The target was an HNH endonuclease, or possibly one domain of it, from a family of enzymes that cut nucleic acids. The site was a helical surface where tyrosines lay among charged side chains, and the binder was a helical miniprotein of 65 residues. Structures and outcomes alike came from prediction, so each verdict reflects a modelled interface and no laboratory measurement.

Target sequence: METDDPDDPVDLDAFVAENLDRYAETQGVLPERLGEFGERYRSQGHLTREQLYEIAYESSTRSAYHVRKNPERRCREVTRNARVVDGDFSTIHLITGLAGFKTPTASCVVAALDGDSHAVVDTRVWASLERLGYLDGRKESFDADDYVTMIEPIREIAAETGRRAVDVGYALFAHDAHVREGTLH

Starting binder: MSAFERAAERAIEALEAGDYDRYWEIVDRYAEEVARARGSDDEEEIMEHALQLDKYVREYVRSRR

At the outset, the binder met the target with its second and third helices. From helix 2, Tyr20 rested against target Glu50, Trp24 lay against target Tyr53 and Arg68, and Asp28 formed a salt bridge with that arginine. From helix 3, Met47 and Leu51 covered target Tyr65, Asp54 hydrogen-bonded to target Tyr53, and Glu44 and Arg58 paired with target Arg62 and Glu50, respectively. Each round made mutations in the best binder so far, called the parent, and was judged against it.

Round 1 changed lysine 55 to arginine and arginine 58 to proline, and computed binding fell sharply. Lys55 had only grazed target Tyr57, but Arg58 had lain against target Tyr53 and Tyr57 as well as pairing with Glu50. The variant had no reliable pose. Proline lacks a backbone amide hydrogen and may have disrupted helix 3.

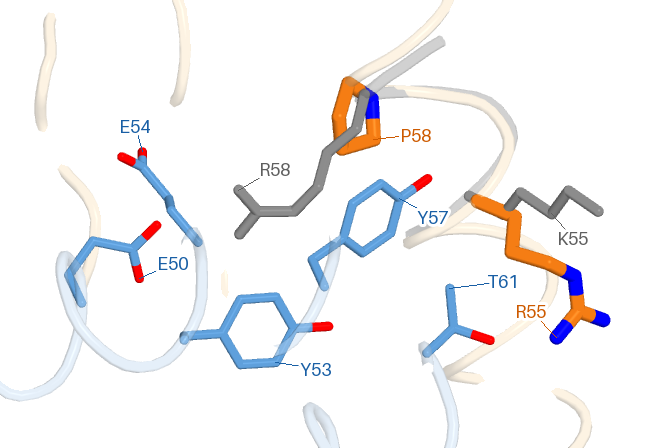
Arginine 58 to proline and lysine 55 to arginine, overlaid on the parent's pose near target Glu50, Tyr53 and Tyr57, with old side chains gray, new ones orange and target residues blue. Here and below, any dashes link polar atoms that lie close in one sampled model; the text counts only contacts that most of the models share.

In round 2, leucine 51 to histidine with arginine 58 to lysine lowered computed binding. Leu51 had nestled against target Arg62 and Tyr65, where a polar ring might fit poorly. Lysine kept the charge at 58 but lacked arginine's flat end, which stacks well on tyrosines. The model could not place this binder with confidence, so these explanations remained tentative.

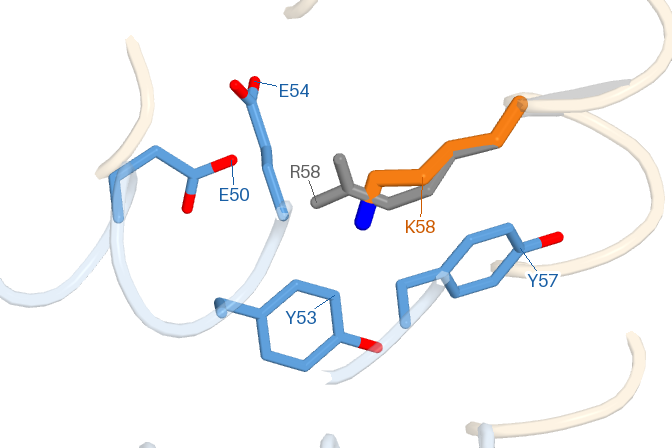
Arginine 58 to lysine, overlaid on the parent's pose beside target Glu50, Tyr53 and Tyr57.

Round 3 combined glutamate 44 to phenylalanine with arginine 58 to tyrosine, and computed binding held about level. Both positions lost their salt bridges, but Tyr58 still lay against target Tyr53 and Tyr57. Binder Tyr20 added contacts with target Tyr53 and Glu54, and Trp24 reached target Arg49, perhaps offsetting the losses. The starting design remained the parent.

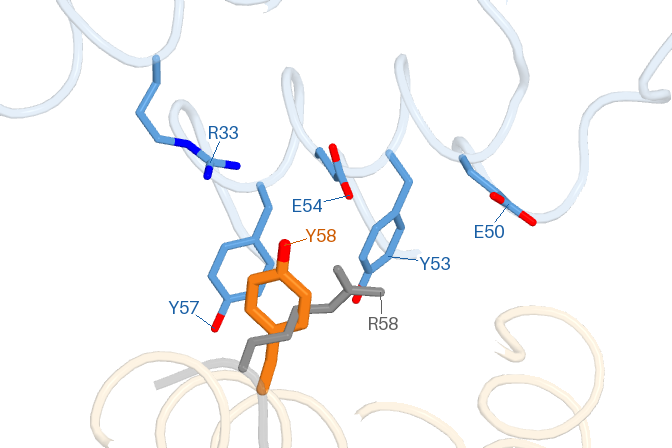
Arginine 58 to tyrosine, with target Glu50, Tyr53 and Tyr57.

With alanine 35 to valine and valine 57 to alanine in round 4, computed binding went up. Neither position touched the target steadily, before or after. Elsewhere, binder Trp24 and Asp28 gained contacts with target Tyr65, while the binder's own Arg62 lost a salt bridge to target Glu58. A small shift in the binder's helices might have been responsible, though the contacts did not show how. This variant became the parent.

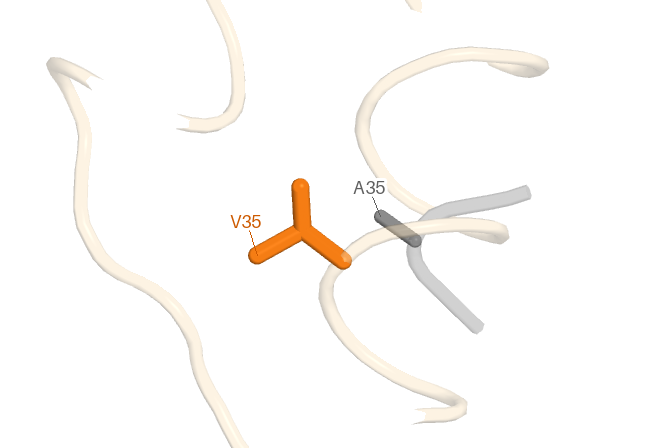
Alanine 35 to valine, with no target residue near enough to draw.

Round 5 brought methionine 47 to leucine and leucine 51 to glutamine, and a steep drop in computed binding. Leu47 kept target Tyr65 but lost target Arg62. Gln51 still touched that arginine and hydrogen-bonded to the backbone of target Thr61, yet left Tyr65. The new bond apparently could not repay the lost nonpolar packing.

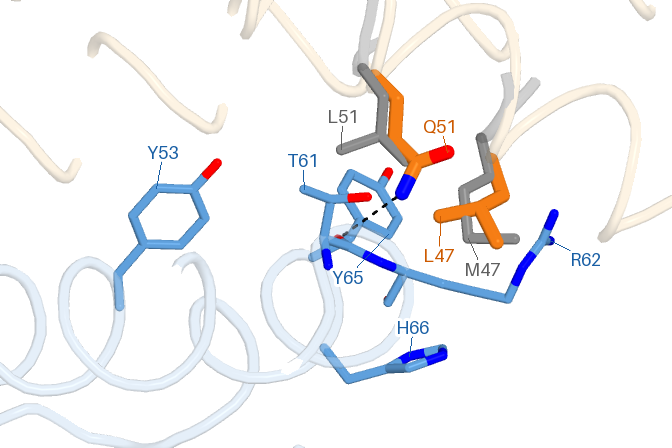
Leucine 51 to glutamine and methionine 47 to leucine, near target Thr61, Arg62 and Tyr65.

In round 6, aspartate 28 to asparagine and glutamate 44 to valine sent computed binding far down. Asn28 preserved the hydrogen bond to target Tyr65 but, being neutral, lost the salt bridge to target Arg68. Val44 lost the one to target Arg62. Removing two acids from a surface facing arginines was a plausible cause.

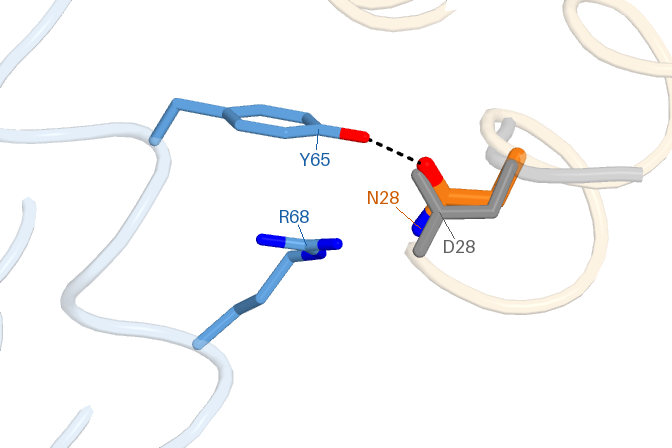
Aspartate 28 to asparagine, beside target Tyr65 and Arg68.

Round 7 paired tyrosine 20 to leucine with methionine 47 to glutamine. Computed binding dropped heavily, and no trustworthy pose emerged. The ring that had rested on target Glu50 was gone, and a polar amide replaced the methionine against target Arg62 and Tyr65, so packing may have suffered on both helices.

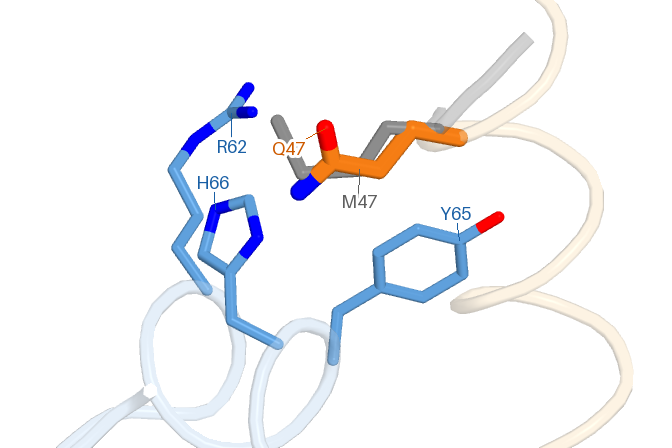
Methionine 47 to glutamine, near target Arg62, Tyr65 and His66.

Glutamate 44 to glutamine and alanine 50 to valine, in round 8, reduced computed binding. Gln44 merely brushed target Arg62, its former salt-bridge partner. Val50 touched target Tyr65 as alanine had, but binder Trp24 and Asp28 lost that ring. The bulkier valine may have crowded them, although the same losses recurred in variants that kept the alanine.

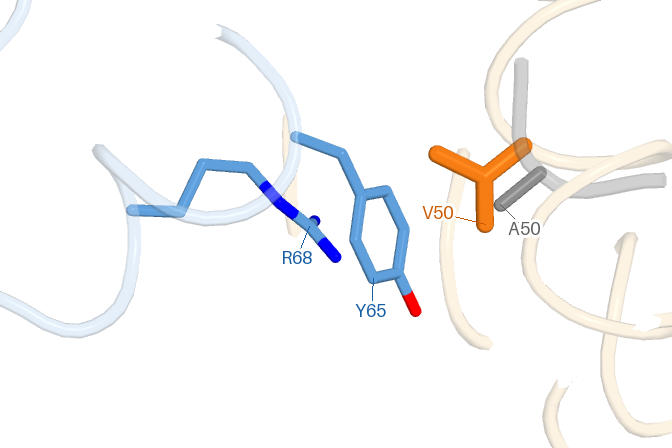
Alanine 50 to valine, beside target Tyr65 and Arg68.

Round 9 tried tyrosine 20 to asparagine with arginine 58 to leucine, and computed binding plunged. Both original residues had contacted target Glu50, and Arg58 had also leaned on target Tyr53. The shorter replacements probably covered this patch poorly, but the pose was too uncertain to tell.

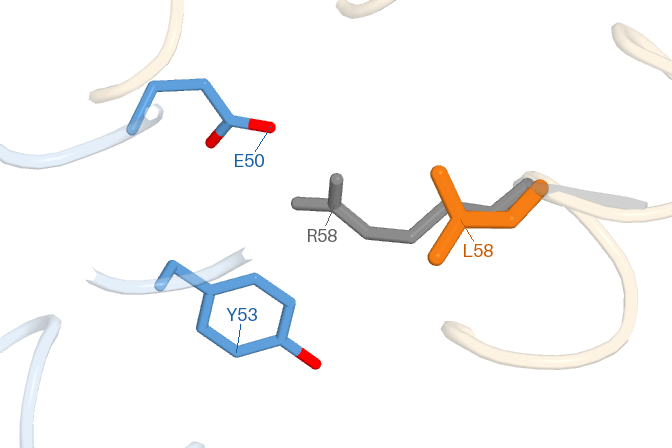
Arginine 58 to leucine, overlaid on the parent's pose near target Glu50 and Tyr53.

For round 10, tyrosine 20 to lysine and methionine 47 to phenylalanine gave a large fall in computed binding. Lysine might have been expected to pair with target Glu50, and phenylalanine to stack on target Tyr65, but no dependable complex was predicted. A rigid ring may not have fitted where flexible methionine did.

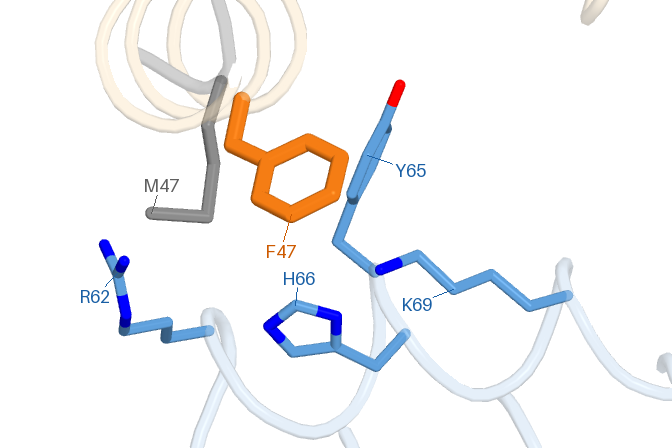
Methionine 47 to phenylalanine, near target Arg62, Tyr65 and Lys69.

Round 11 changed alanine 50 to lysine and lysine 55 to glutamate. Computed binding went down sharply, and the binder's placement was uncertain. Lys55 had made little contact, whereas Ala50 had sat against target Tyr65. A long, positive side chain there could have been both crowded and repelled by nearby target Arg68.

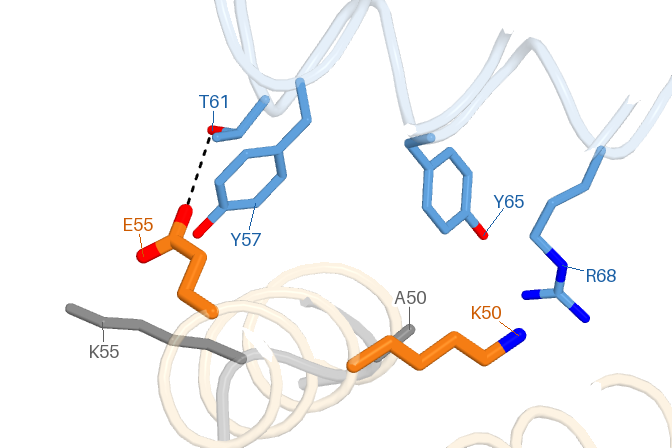
Alanine 50 to lysine and lysine 55 to glutamate, with target Tyr57, Thr61, Tyr65 and Arg68.

In round 12, tryptophan 24 to methionine and leucine 51 to serine cut computed binding severely. Trp24 had spanned target Tyr53, Tyr65 and Arg68, and Leu51 had covered target Thr61, Arg62 and Tyr65. Shrinking both presumably removed much of the interface's core, and the model found no convincing arrangement.

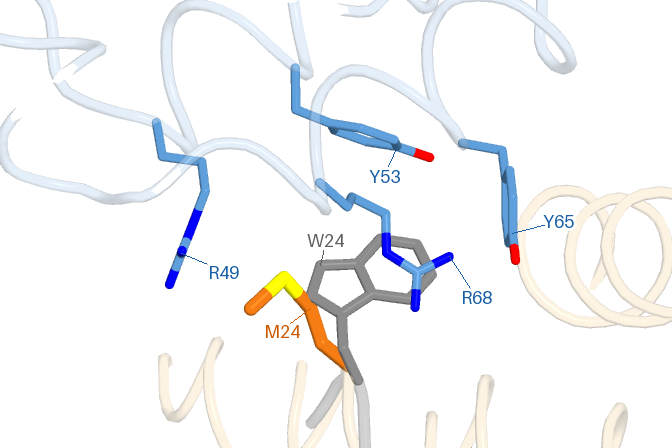
Tryptophan 24 to methionine, among target Arg49, Tyr53, Tyr65 and Arg68.

Round 13 took tyrosine 20 to valine and leucine 51 to valine, and computed binding declined. Val20 still touched target Glu50, but Val51 reached only target Tyr65, losing Thr61 and Arg62. Binder Asp21 lost its salt bridge to target Arg49, and Trp24 and Asp28 left Tyr65, despite some new contacts elsewhere. Nonpolar character without the original reach seemed insufficient.

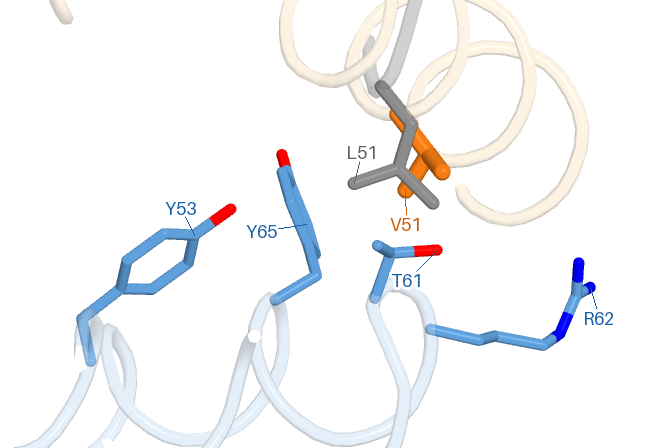
Leucine 51 to valine, near target Thr61, Arg62 and Tyr65.

After glutamate 44 to glutamine and isoleucine 46 to lysine in round 14, computed binding was far lower. The salt bridge to target Arg62 disappeared, and position 46 lost its faint touch on target Tyr65, as Trp24 and Asp28 lost their contacts with it. The shift toward positive charge probably suited this basic patch badly, and lysine may also have disturbed the binder's own packing.

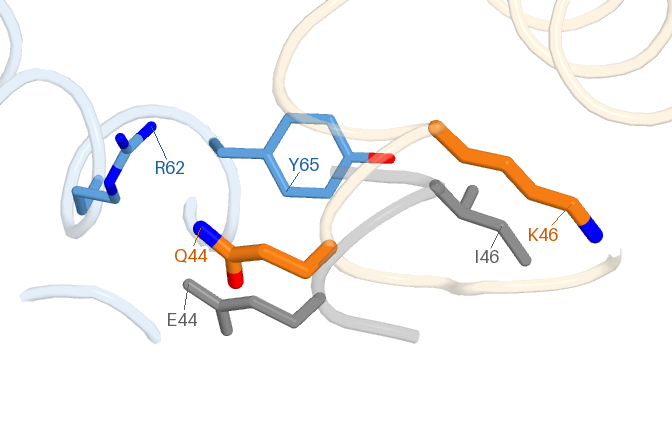
Glutamate 44 to glutamine and isoleucine 46 to lysine, with target Arg62 and Tyr65.

Round 15, leucine 51 to isoleucine with arginine 58 to glutamine, moved computed binding down. Ile51 retained all of leucine's partners. Gln58 traded target Glu50 and Tyr53 for Tyr57, and binder Trp24 and Asp28 again parted from target Tyr65. New contacts along helix 3 evidently did not compensate, though neither mutation could be blamed alone.

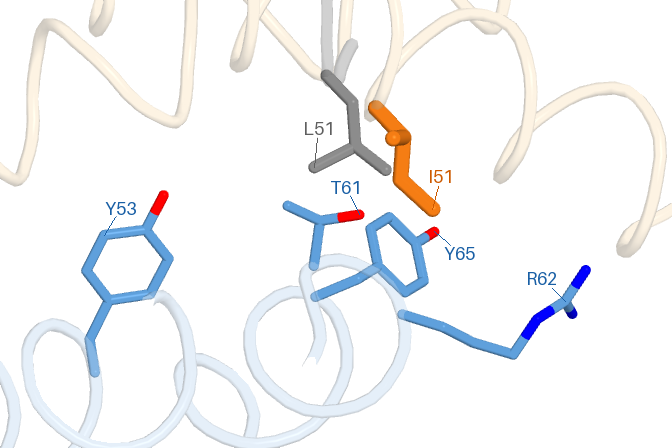
Leucine 51 to isoleucine, near target Thr61, Arg62 and Tyr65.

In round 16, aspartate 21 to isoleucine and glutamate 44 to tyrosine produced a large decrease in computed binding. The acids had paired with target Arg49 and Arg62, respectively, and neither replacement made steady contact. Binder Trp24, Asp28 and Ala50 also lost target Tyr65. Salt bridges formed elsewhere, but apparently did not make up for these losses.

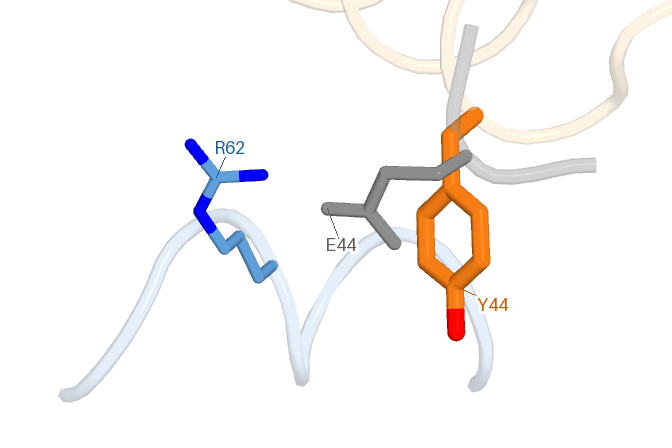
Glutamate 44 to tyrosine, with target Arg62.

Round 17 exchanged glutamate 44 to aspartate and aspartate 54 to glutamate, and computed binding rose sharply. Longer by one methylene, binder Glu54 kept the hydrogen bond to target Tyr53 and added a salt bridge to target Arg68. Binder Tyr20 gained contacts with target Tyr53 and Glu54, and binder Tyr23 hydrogen-bonded to Tyr53. Meanwhile, Asp44 lost touch with the target, and Trp24, Asp28 and Leu51 left target Tyr65, so those contacts were not indispensable. The extra reach at 54 was the likelier explanation, although it was never tested alone. Both mutations passed into the new parent.

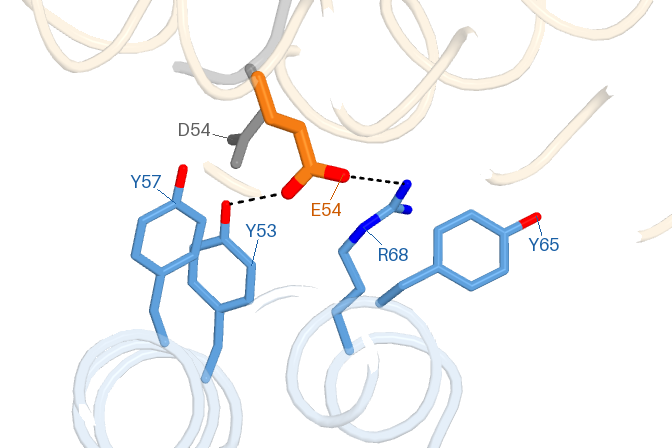
Aspartate 54 to glutamate, among target Tyr53, Tyr57, Tyr65 and Arg68.

Round 18 changed tyrosine 23 to phenylalanine and alanine 50 to aspartate, and computed binding fell steeply, leaving no credible pose. Phenylalanine lacked the hydroxyl for bonding to target Tyr53, while aspartate put a charge where a methyl group had met target Tyr65. Either could have been costly.

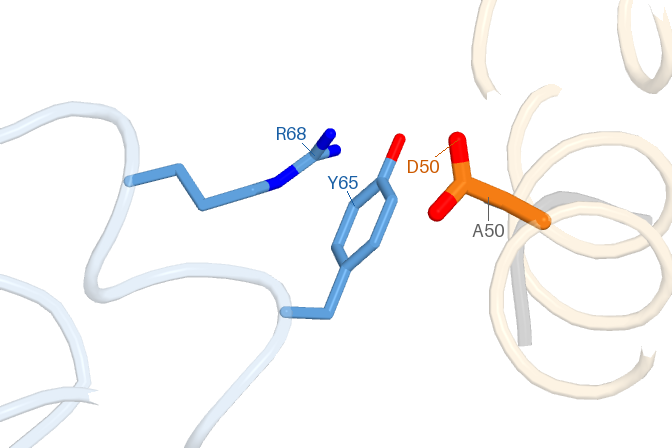
Alanine 50 to aspartate, beside target Tyr65 and Arg68.

The best design was therefore that of round 17, carrying alanine 35 to valine, glutamate 44 to aspartate, aspartate 54 to glutamate and valine 57 to alanine. Its interface was confidently modelled, and its computed binding was far above that of the start.

Final binder: MSAFERAAERAIEALEAGDYDRYWEIVDRYAEEVVRARGSDDEDEIMEHALQLEKYAREYVRSRR

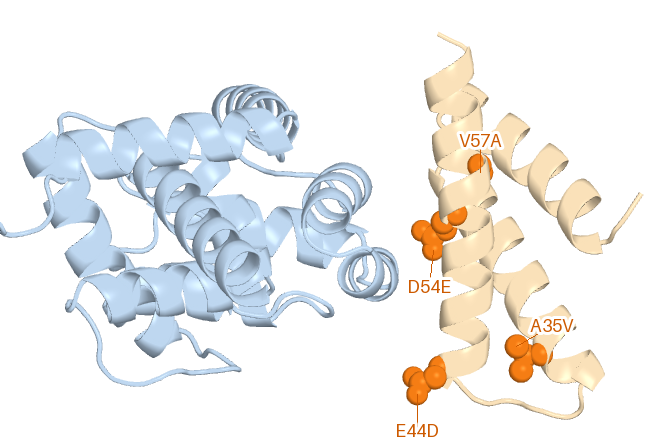
The final complex, with the target pale blue, the binder pale orange and the side chains that differ from the start as orange spheres.

Because mutations always came in pairs, the lessons for single positions were inferences. The predictions favored aromatic residues at binder positions 20, 23 and 24 around target Tyr53, with the two tyrosines also supplying hydrogen bonds. On helix 3, they favored flexible Met47 and small Ala50 against target Tyr65, and Leu51 against target Thr61 and Arg62. Position 58 suited a long side chain with a flat end beside target Tyr57, either arginine or, in one pairing, tyrosine.

Around this core, the predictions favored acids facing the target's basic residues: binder Asp21 at Arg49, Asp28 at Arg68 and Lys69, Glu48 at Arg62, and a glutamate at 54 long enough to join Tyr53 and Arg68. A salt bridge from position 44 was dispensable. The changes to avoid were shrinking the aromatic residues, placing polar groups at 47 or 51, adding bulk or charge at 50, putting proline in helix 3, and stripping away several acids at once.